# Tuning a minibinder against an Acinetobacter Cro/CI family regulator

The target is a Cro/CI family transcriptional regulator from Acinetobacter, possibly just one domain of it. The site lies on its N-terminal helices and their connecting loops, a mix of hydrophobic side chains and hydrogen-bonding groups. The binder has 70 residues and three helices.

Target sequence: MEQNKLELYKDLIDSFNGPVLMAYNFGWNVSTVYKWLSGKDMGITQAICIAAERPEYSVKDLANKEIACDPIYLKIIAYFGSQSNTAQALEISQPSVNGWLFKKSEISLEKAERLEEVTRGHFHPSDFPHLASA

Starting binder: MSDSLSEYSEKLFELYKEFSEEINNSPTFKDLYERAANGSSDGPKPKLSEEEIQELVEFDRAWWSKILSL

Predicted complex (target, then binder):
């Protein structure tokens, strides 16, 4: 693990008052947090959830990965708490959710309408440029 | 440089052993710790009382301060 990343993770965890309280805040197993201190890179899903709550941290810096998707997809994943929860809510596969992050696919109109329904209007089909019509 | 990272890893491992022993020496706290710290991304986070949260805060602050000193 790079020393700059370890310091980033330490600062982040400190802002949550420690690994146990951080895990409790997000509903994670604390072993996930301890793995970051032991040299493992943070996963993209955890980085998405953290960045949604702490916008001063970026997914790129936390997960050390470039994301090529429309930012709306990050908001959706954070709303549901994981890629798996997102997939379940929209009745699609988890690989389909992952595909959004790497521009392999876009959400369909049918699933954007489902998203609007299950989130009670927090998201709308018009939020997606590829679905917006004149 | 590499020696510093290897030394960090060794000290961290020893702290994990120490805190694991502390948890295992208190069955009541072990139950609380496992409920708070073994969450799932697929389930709701557990509801803890204010007293239970304070106990975790005291534990987490003590343990975390040792990690930060590495």
């Amino acid at each position: 693990m790079e020393q700059n990343k370890l310091e980033l993770y330490k600062d982040l965890i400190d802002s949550f008052n420690g690994p146990v309280l951080m895990a409790y805040n997000f509903g994670w197993n604390v072993s996930t947090v301890y793995k970051w201190l032991s040299g493992k890179d943070m996963g993209i899903t955890q980085a998405i959830c953290i960045a949604a709550e702490r916008p001063e941290y970026s997914v790129k810096d936390l997960a050390n990965k470039e994301i090529a998707c429309d930012p709306i997809y990050l908001k959706i994943i954070a709303y549901f708490g994981s890629q798996s929860n997102t997939a379940q809510a929209l009745e699609i596969s988890q690989p389909s959710v992952n595909g959004w992050l790497f521009k392999k696919s876009e959400i369909s109109l049918e699933k954007a309408e489902r998203l609007e329904e299950v989130t009670r209007g927090h998201f709308h089909p018009s939020d997606f440029p590829h679905l917006a019509s004149a | 440089m590499s020696d510093s990272l290897s030394e960090y890893s060794e000290k961290l491992f020893e702290l994990y052993k120490e805190f694991s022993e502390e948890i295992n020496n208190s069955p009541t706290f072990k139950d609380l710790y496992e409920r708070a710290a073994n969450g799932s991304s697929d389930g709701p986070k557990p509801k803890l009382s204010e007293e239970e949260i304070q106990e975790l805060v005291e534990f987490d602050r003590a343990w975390w301060s040792k990690i930060l000193s590495l």

All structures and binding outcomes here are computed, and none has been checked experimentally. Mutations are always in the binder, and each trial builds on, and is compared with, the best design so far.

## Trial 1: Y8I, D42P, K47S, I67Q

Binder Tyr8 packs against target Leu6 and Lys10 and hydrogen-bonds to the Leu37 backbone. Binder Ile67 also meets target Leu37, while Asp42 and Lys47 only graze the target. When you put these four mutations in, predicted affinity falls sharply, and no reliable pose emerges. Disturbing two neighbours of target Leu37 may be responsible, but no mutation is isolated.

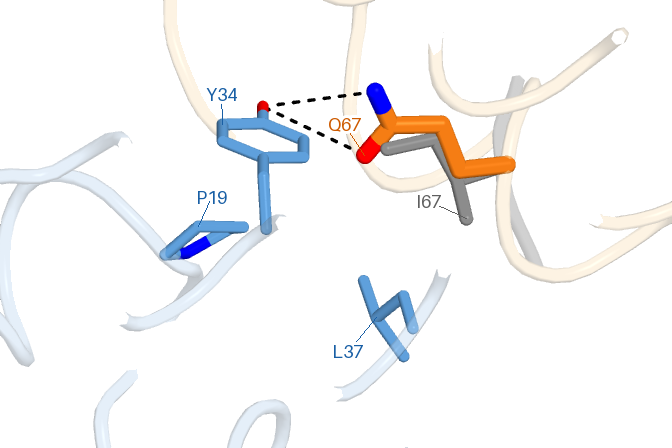
I67Q near target Pro19, Tyr34 and Leu37, with the old side chain gray, the new one orange and target residues blue. These views use one predicted model apiece and draw its polar contacts as dashes; only those that persist from model to model count as bonds in the text.

## Trial 2: N38T

Binder Asn38, in a loop, hydrogen-bonds to target Asn29. With N38T, the binder is predicted to bind much as before. Threonine only brushes target Trp28 and Asn29, so that bond looks dispensable. The starting design stays.

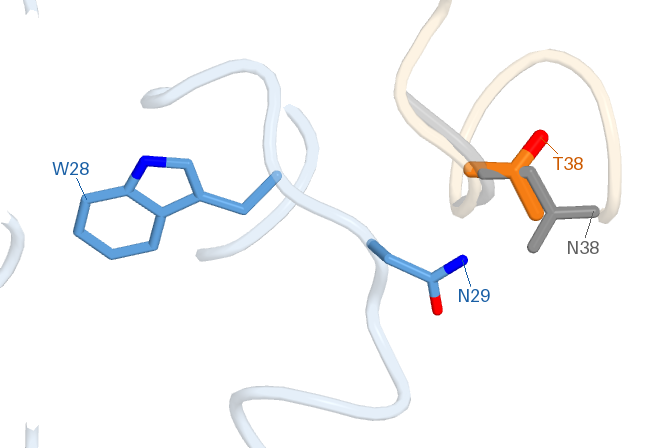
N38T beside target Trp28 and Asn29.

## Trial 3: L5V

Binder Leu5, early in helix 1, has no lasting target contact. When L5V is introduced, modelled binding holds steady. Valine makes none either, which probably explains the indifference, and it is not kept.

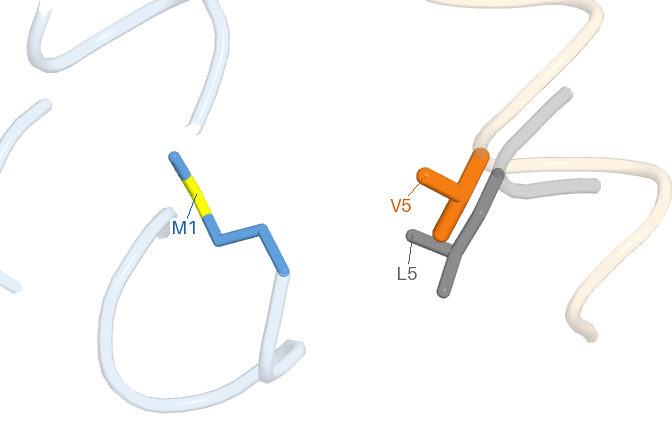
L5V near target Met1.

## Trial 4: Y8F, F59Y

Binder Tyr8 reaches target Leu6, Lys10 and Leu37, whereas Phe59 makes no consistent contact. For this variant, predicted affinity stays level. Phe8 packs against all three without the hydrogen bond, and Tyr59 remains unengaged. The ring at position 8 seems to matter more than its hydroxyl. Neither mutation is adopted.

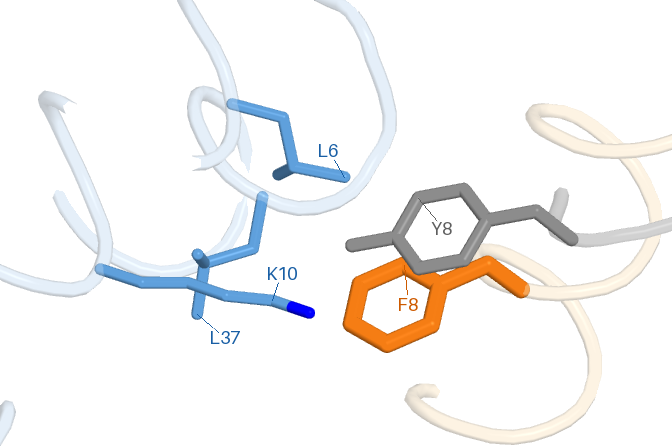
Y8F among target Leu6, Lys10 and Leu37.

## Trial 5: A37W, W64T

Binder Ala37 rests on target Val30, with a hydrogen bond between their backbones. Binder Trp64 covers target Lys10, Ile13, Asp14, Gly18, Pro19 and Leu37, and hydrogen-bonds to Asp14. The pair leaves the predicted hold looser, with the pose uncertain. Threonine is probably too small for that broad patch, though tryptophan could also crowd position 37.

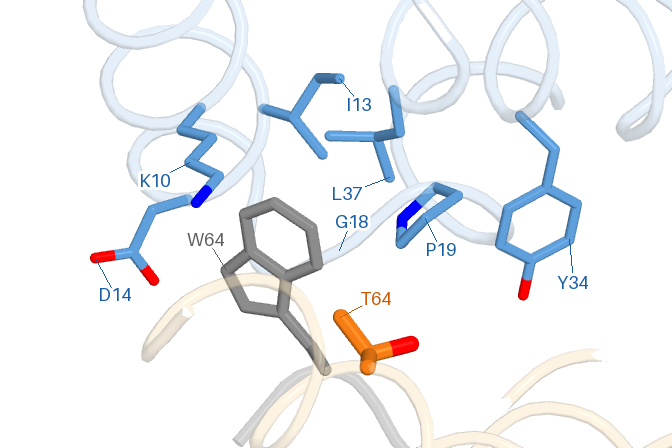
W64T facing target Ile13, Asp14, Pro19 and Leu37.

## Trial 6: Y8V, Y33Q, P46G, L70I

Besides Tyr8 on target Leu6 and Lys10, this trial alters Tyr33, which lies on target Val20, and Pro46, which packs and hydrogen-bonds with target Tyr24. Binder Leu70 has no regular partner. When you make all four mutations, computed affinity falls and the binder cannot be placed reliably. Removing three contacting rings at once plausibly costs too much packing.

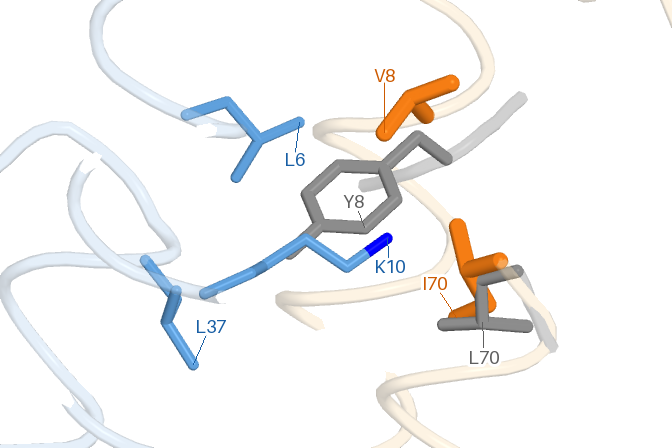
Y8V and L70I with target Leu6, Lys10 and Leu37.

## Trial 7: S9L, A37N

Binder Ser9 has no stable contact, and Ala37, in helix 2, sits on target Val30. With both mutations, the binder is predicted to bind more avidly. Leu9 packs against target Ser38. Asn37 hydrogen-bonds to target Ser31 and the backbones of Val30 and Ser31, while its own backbone bonds to Asn29. An amide should suit this polar stretch, though either mutation could supply the gain. Some contacts elsewhere shift, and this becomes the best design so far.

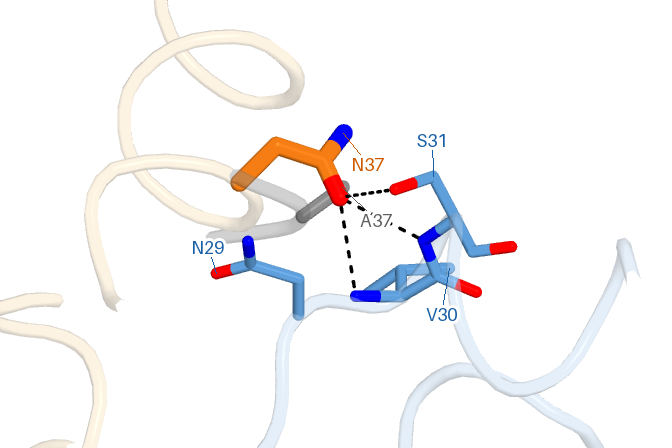
A37N at target Asn29, Val30 and Ser31, with the old binder laid onto the new pose.

## Trial 8: P46V

Binder Pro46 now only skims target Tyr24. When P46V is introduced, predicted binding declines. Valine finds no lasting contact, and backbone bonds from binder Ala36 and Asn37 to target Val30 and Asn29 disappear. The branched residue may reshape the loop and disturb the end of helix 2.

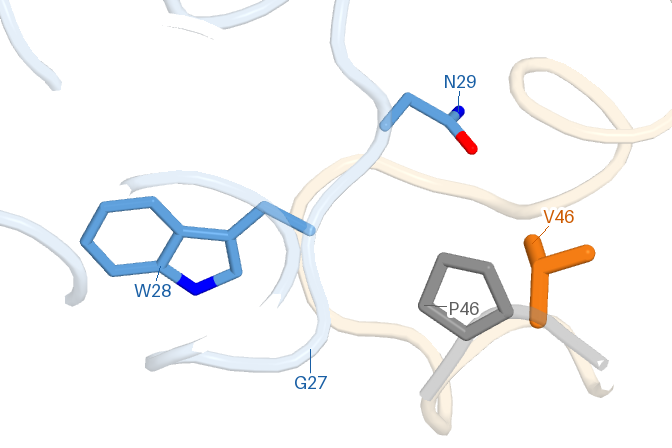
P46V near target Gly27, Trp28 and Asn29.

## Trial 9: K45R, W64F

Binder Lys45 lies against target Gly27, and Trp64 spans the target patch around Ile13, Pro19 and Leu37, hydrogen-bonding to Asp14. For this variant, expected affinity stays level. Arg45 adds packing and a hydrogen bond at target Tyr24, while Phe64 keeps the packing but loses the Asp14 bond. Gains and losses may balance, and the pair is not kept.

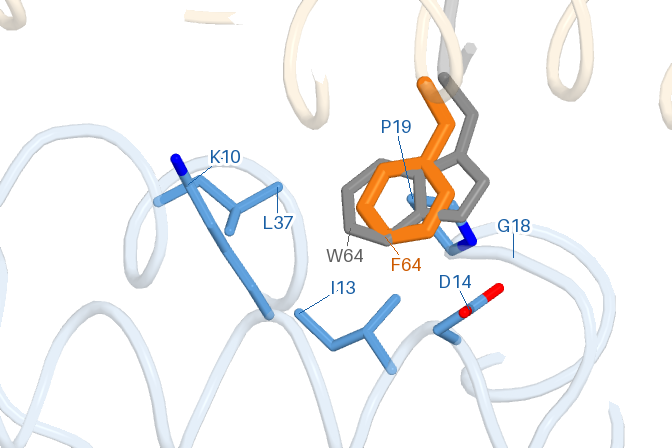
W64F over target Ile13, Asp14, Pro19 and Leu37.

## Trial 10: D42G

Binder Asp42 is a loop residue without a consistent partner. D42G leaves the modelled hold looser. Glycine barely reaches target Phe26, Gly81 and Asn85, and binder Asn37 loses its hydrogen bonds to target Ser31. A more flexible loop may unsettle that network, despite added packing at target Tyr24 and Val30.

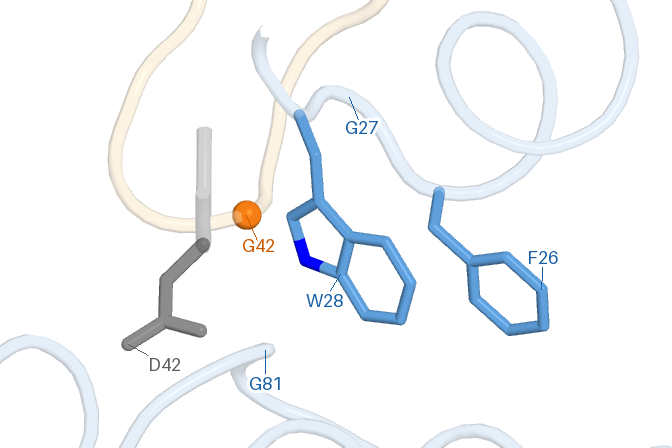
D42G near target Phe26, Gly27, Trp28 and Gly81, with the old binder laid onto the new pose.

## Trial 11: Y8F, P44I, L56E, L68F

Binder Tyr8 still meets target Leu6, Lys10 and Leu37, and Leu56 packs against target Val20. Binder Leu68 grazes target Lys10 and Asp14, while Pro44 is unengaged. When you put these in, predicted affinity falls steeply, leaving no trustworthy pose. Y8F was tolerated earlier, so suspicion falls on the others, especially a charged glutamate against hydrophobic target Val20.

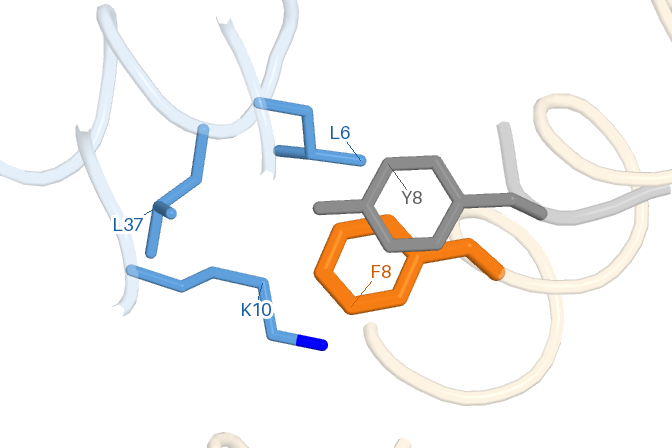
Y8F beside target Leu6, Lys10 and Leu37.

## Trial 12: P46S

Binder Pro46 makes only glancing contact with target Tyr24. With P46S, the binder is expected to bind just as before. Serine has no steady contact, but unlike valine it preserves binder Asn37's backbone bond to target Asn29. The loop may accommodate a small polar residue more easily. Proline stays.

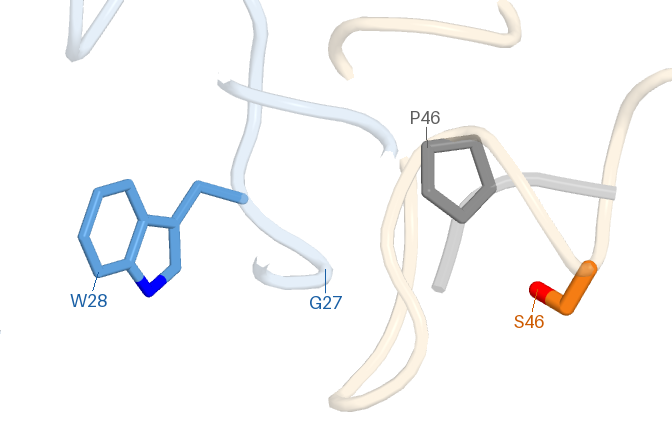
P46S near target Gly27 and Trp28.

## Trial 13: L12K, F13S, D60I, W64Q

Binder Leu12 touches target Ser38, and Phe13 has no regular contact. In helix 3, Asp60 packs against target Val20 and Tyr34 and hydrogen-bonds to the latter, while Trp64 covers the target's Ile13 patch. When these are introduced, computed binding declines drastically, with no dependable pose. Making three hydrophobic positions polar while removing Asp60's hydrogen bond offers several possible causes.

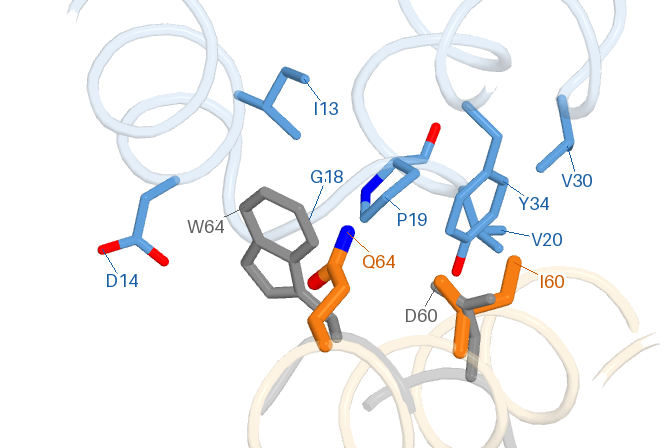
W64Q and D60I near target Ile13, Pro19, Val20 and Tyr34, with the variant laid onto the earlier design's pose.

## Trial 14: F13Y, A36Q, S41E, V57P

Binder Ala36 shares a backbone hydrogen bond with target Val30, and Val57 packs against target Val20 and Leu21. Binder Phe13 and Ser41 lack steady contacts. For this variant, predicted affinity falls heavily and the pose is unresolved. Proline could disrupt helix 3, although it is not tested alone.

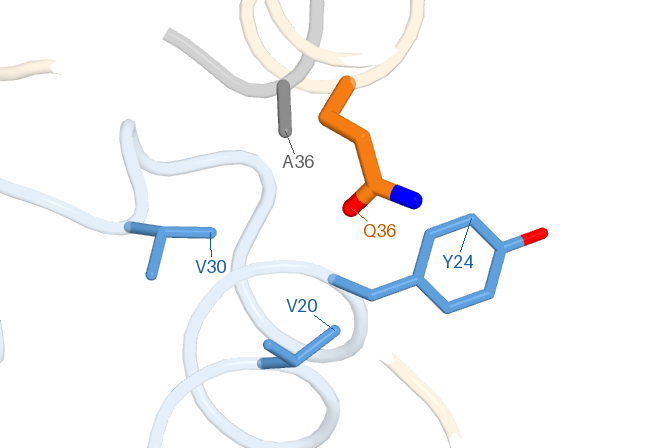
A36Q near target Val20, Tyr24 and Val30, with the variant laid onto the earlier design's pose.

## Trial 15: W64F

Binder Trp64 packs against target Ile13, Asp14, Gly18, Pro19 and Leu37, and hydrogen-bonds to Asp14. W64F alone leaves the predicted hold tighter. Phenylalanine keeps that packing without the hydrogen bond, and binder Leu68 settles against target Lys10. The smaller ring may fit better, which suggests K45R masked its benefit in trial 9. W64F is carried forward.

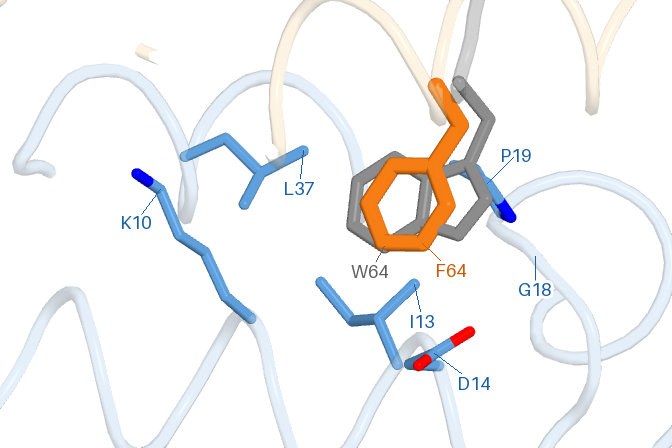
W64F against target Lys10, Ile13, Asp14, Pro19 and Leu37.

## Trial 16: L12F, S40A

Binder Leu12 rests on target Ser38, and Ser40 has no lasting partner. When you make both mutations, modelled affinity holds. Phe12 also reaches target Leu37 and Ala40 stays unengaged, but binder Tyr16 loses its bond to the target Tyr34 backbone, perhaps cancelling the added packing. The pair is set aside.

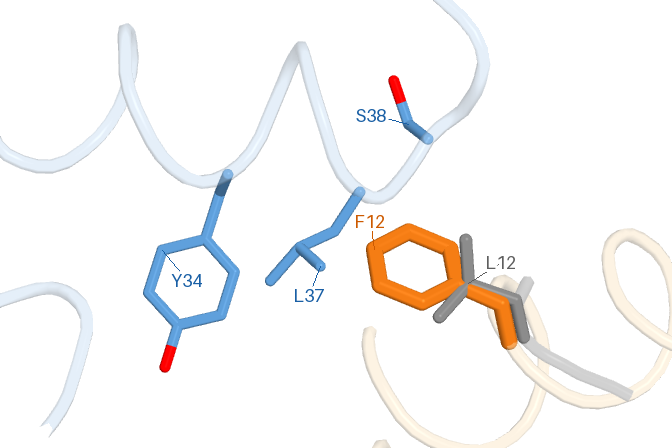
L12F beside target Tyr34, Leu37 and Ser38.

## Trial 17: L12F, P44G, V57A, R61Y

Binder Leu12, Val57 and Arg61 touch target Ser38, Leu21 and Asn17 respectively, while Pro44 has no steady contact. With these mutations, the binder is predicted to bind more avidly. Tyr61 packs against target Asn17 and Gly18 and hydrogen-bonds to Asp14, replacing the kind of bond lost with Trp64. Phe12 again adds target Leu37, Ala57 keeps Leu21, and Gly44 brushes Gly27. Tyr61 is a plausible contributor but is not isolated, and all four are carried forward.

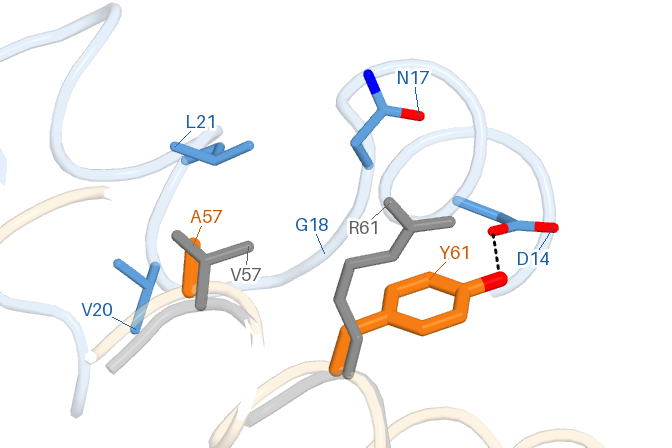
R61Y and V57A along target Asp14, Asn17, Gly18, Val20 and Leu21.

## Trial 18: I53L

Binder Ile53, in helix 3, packs against target Tyr24. When I53L is introduced, predicted binding holds steady. Leucine also reaches target Leu21, but binder Asn37 loses two hydrogen bonds, possibly offsetting that. Isoleucine stays.

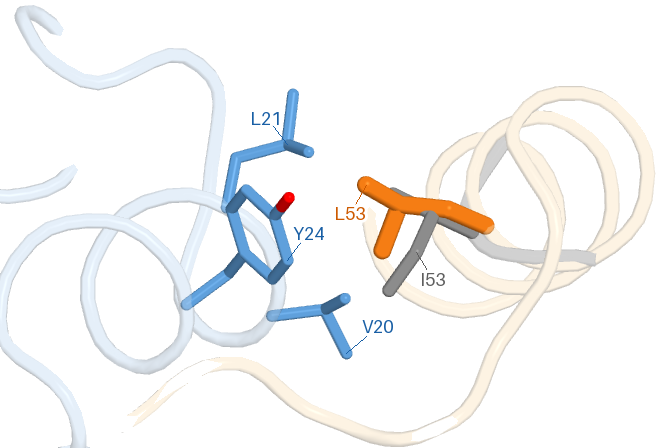
I53L near target Val20, Leu21 and Tyr24.

## What this target wants

The best design overall comes from trial 17 and carries S9L, L12F, A37N, P44G, V57A, R61Y and W64F. Its interface is confidently modelled, and it is predicted to bind far better than the starting design.

Final binder: MSDSLSEYLEKFFELYKEFSEEINNSPTFKDLYERANNGSSDGGKPKLSEEEIQELAEFDYAWFSKILSL

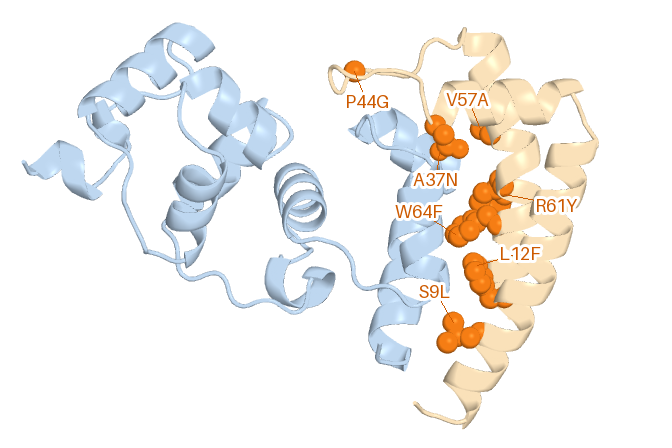
The final complex, with the target pale blue, the binder pale orange and side chains that differ from the start as orange spheres.

The predictions favor an aromatic ring at binder position 64 over target Ile13, Pro19 and Leu37, with phenylalanine ahead of tryptophan, the only gain traced to a single mutation. Helix 3 also supplies Tyr61 at target Asp14, Asp60 bonding to target Val20 and Tyr34, and nonpolar residues at 53, 56, 57, 67 and 68.

On helix 1, they favor a ring at position 8 and hydrophobic residues at 9 and 12 around target Leu37 and Ser38, with Tyr16 and Phe19 on target Tyr34. At binder position 37, the preferred design uses an amide to bond with the target's Asn29 to Ser31 stretch.

Avoid glycine at binder position 42 and valine at 46, each predicted to weaken binding alone. Be wary too of small or polar replacements for the interface rings, charge against target Val20 and proline within helix 3, though those warnings rest on combined mutations with uncertain poses.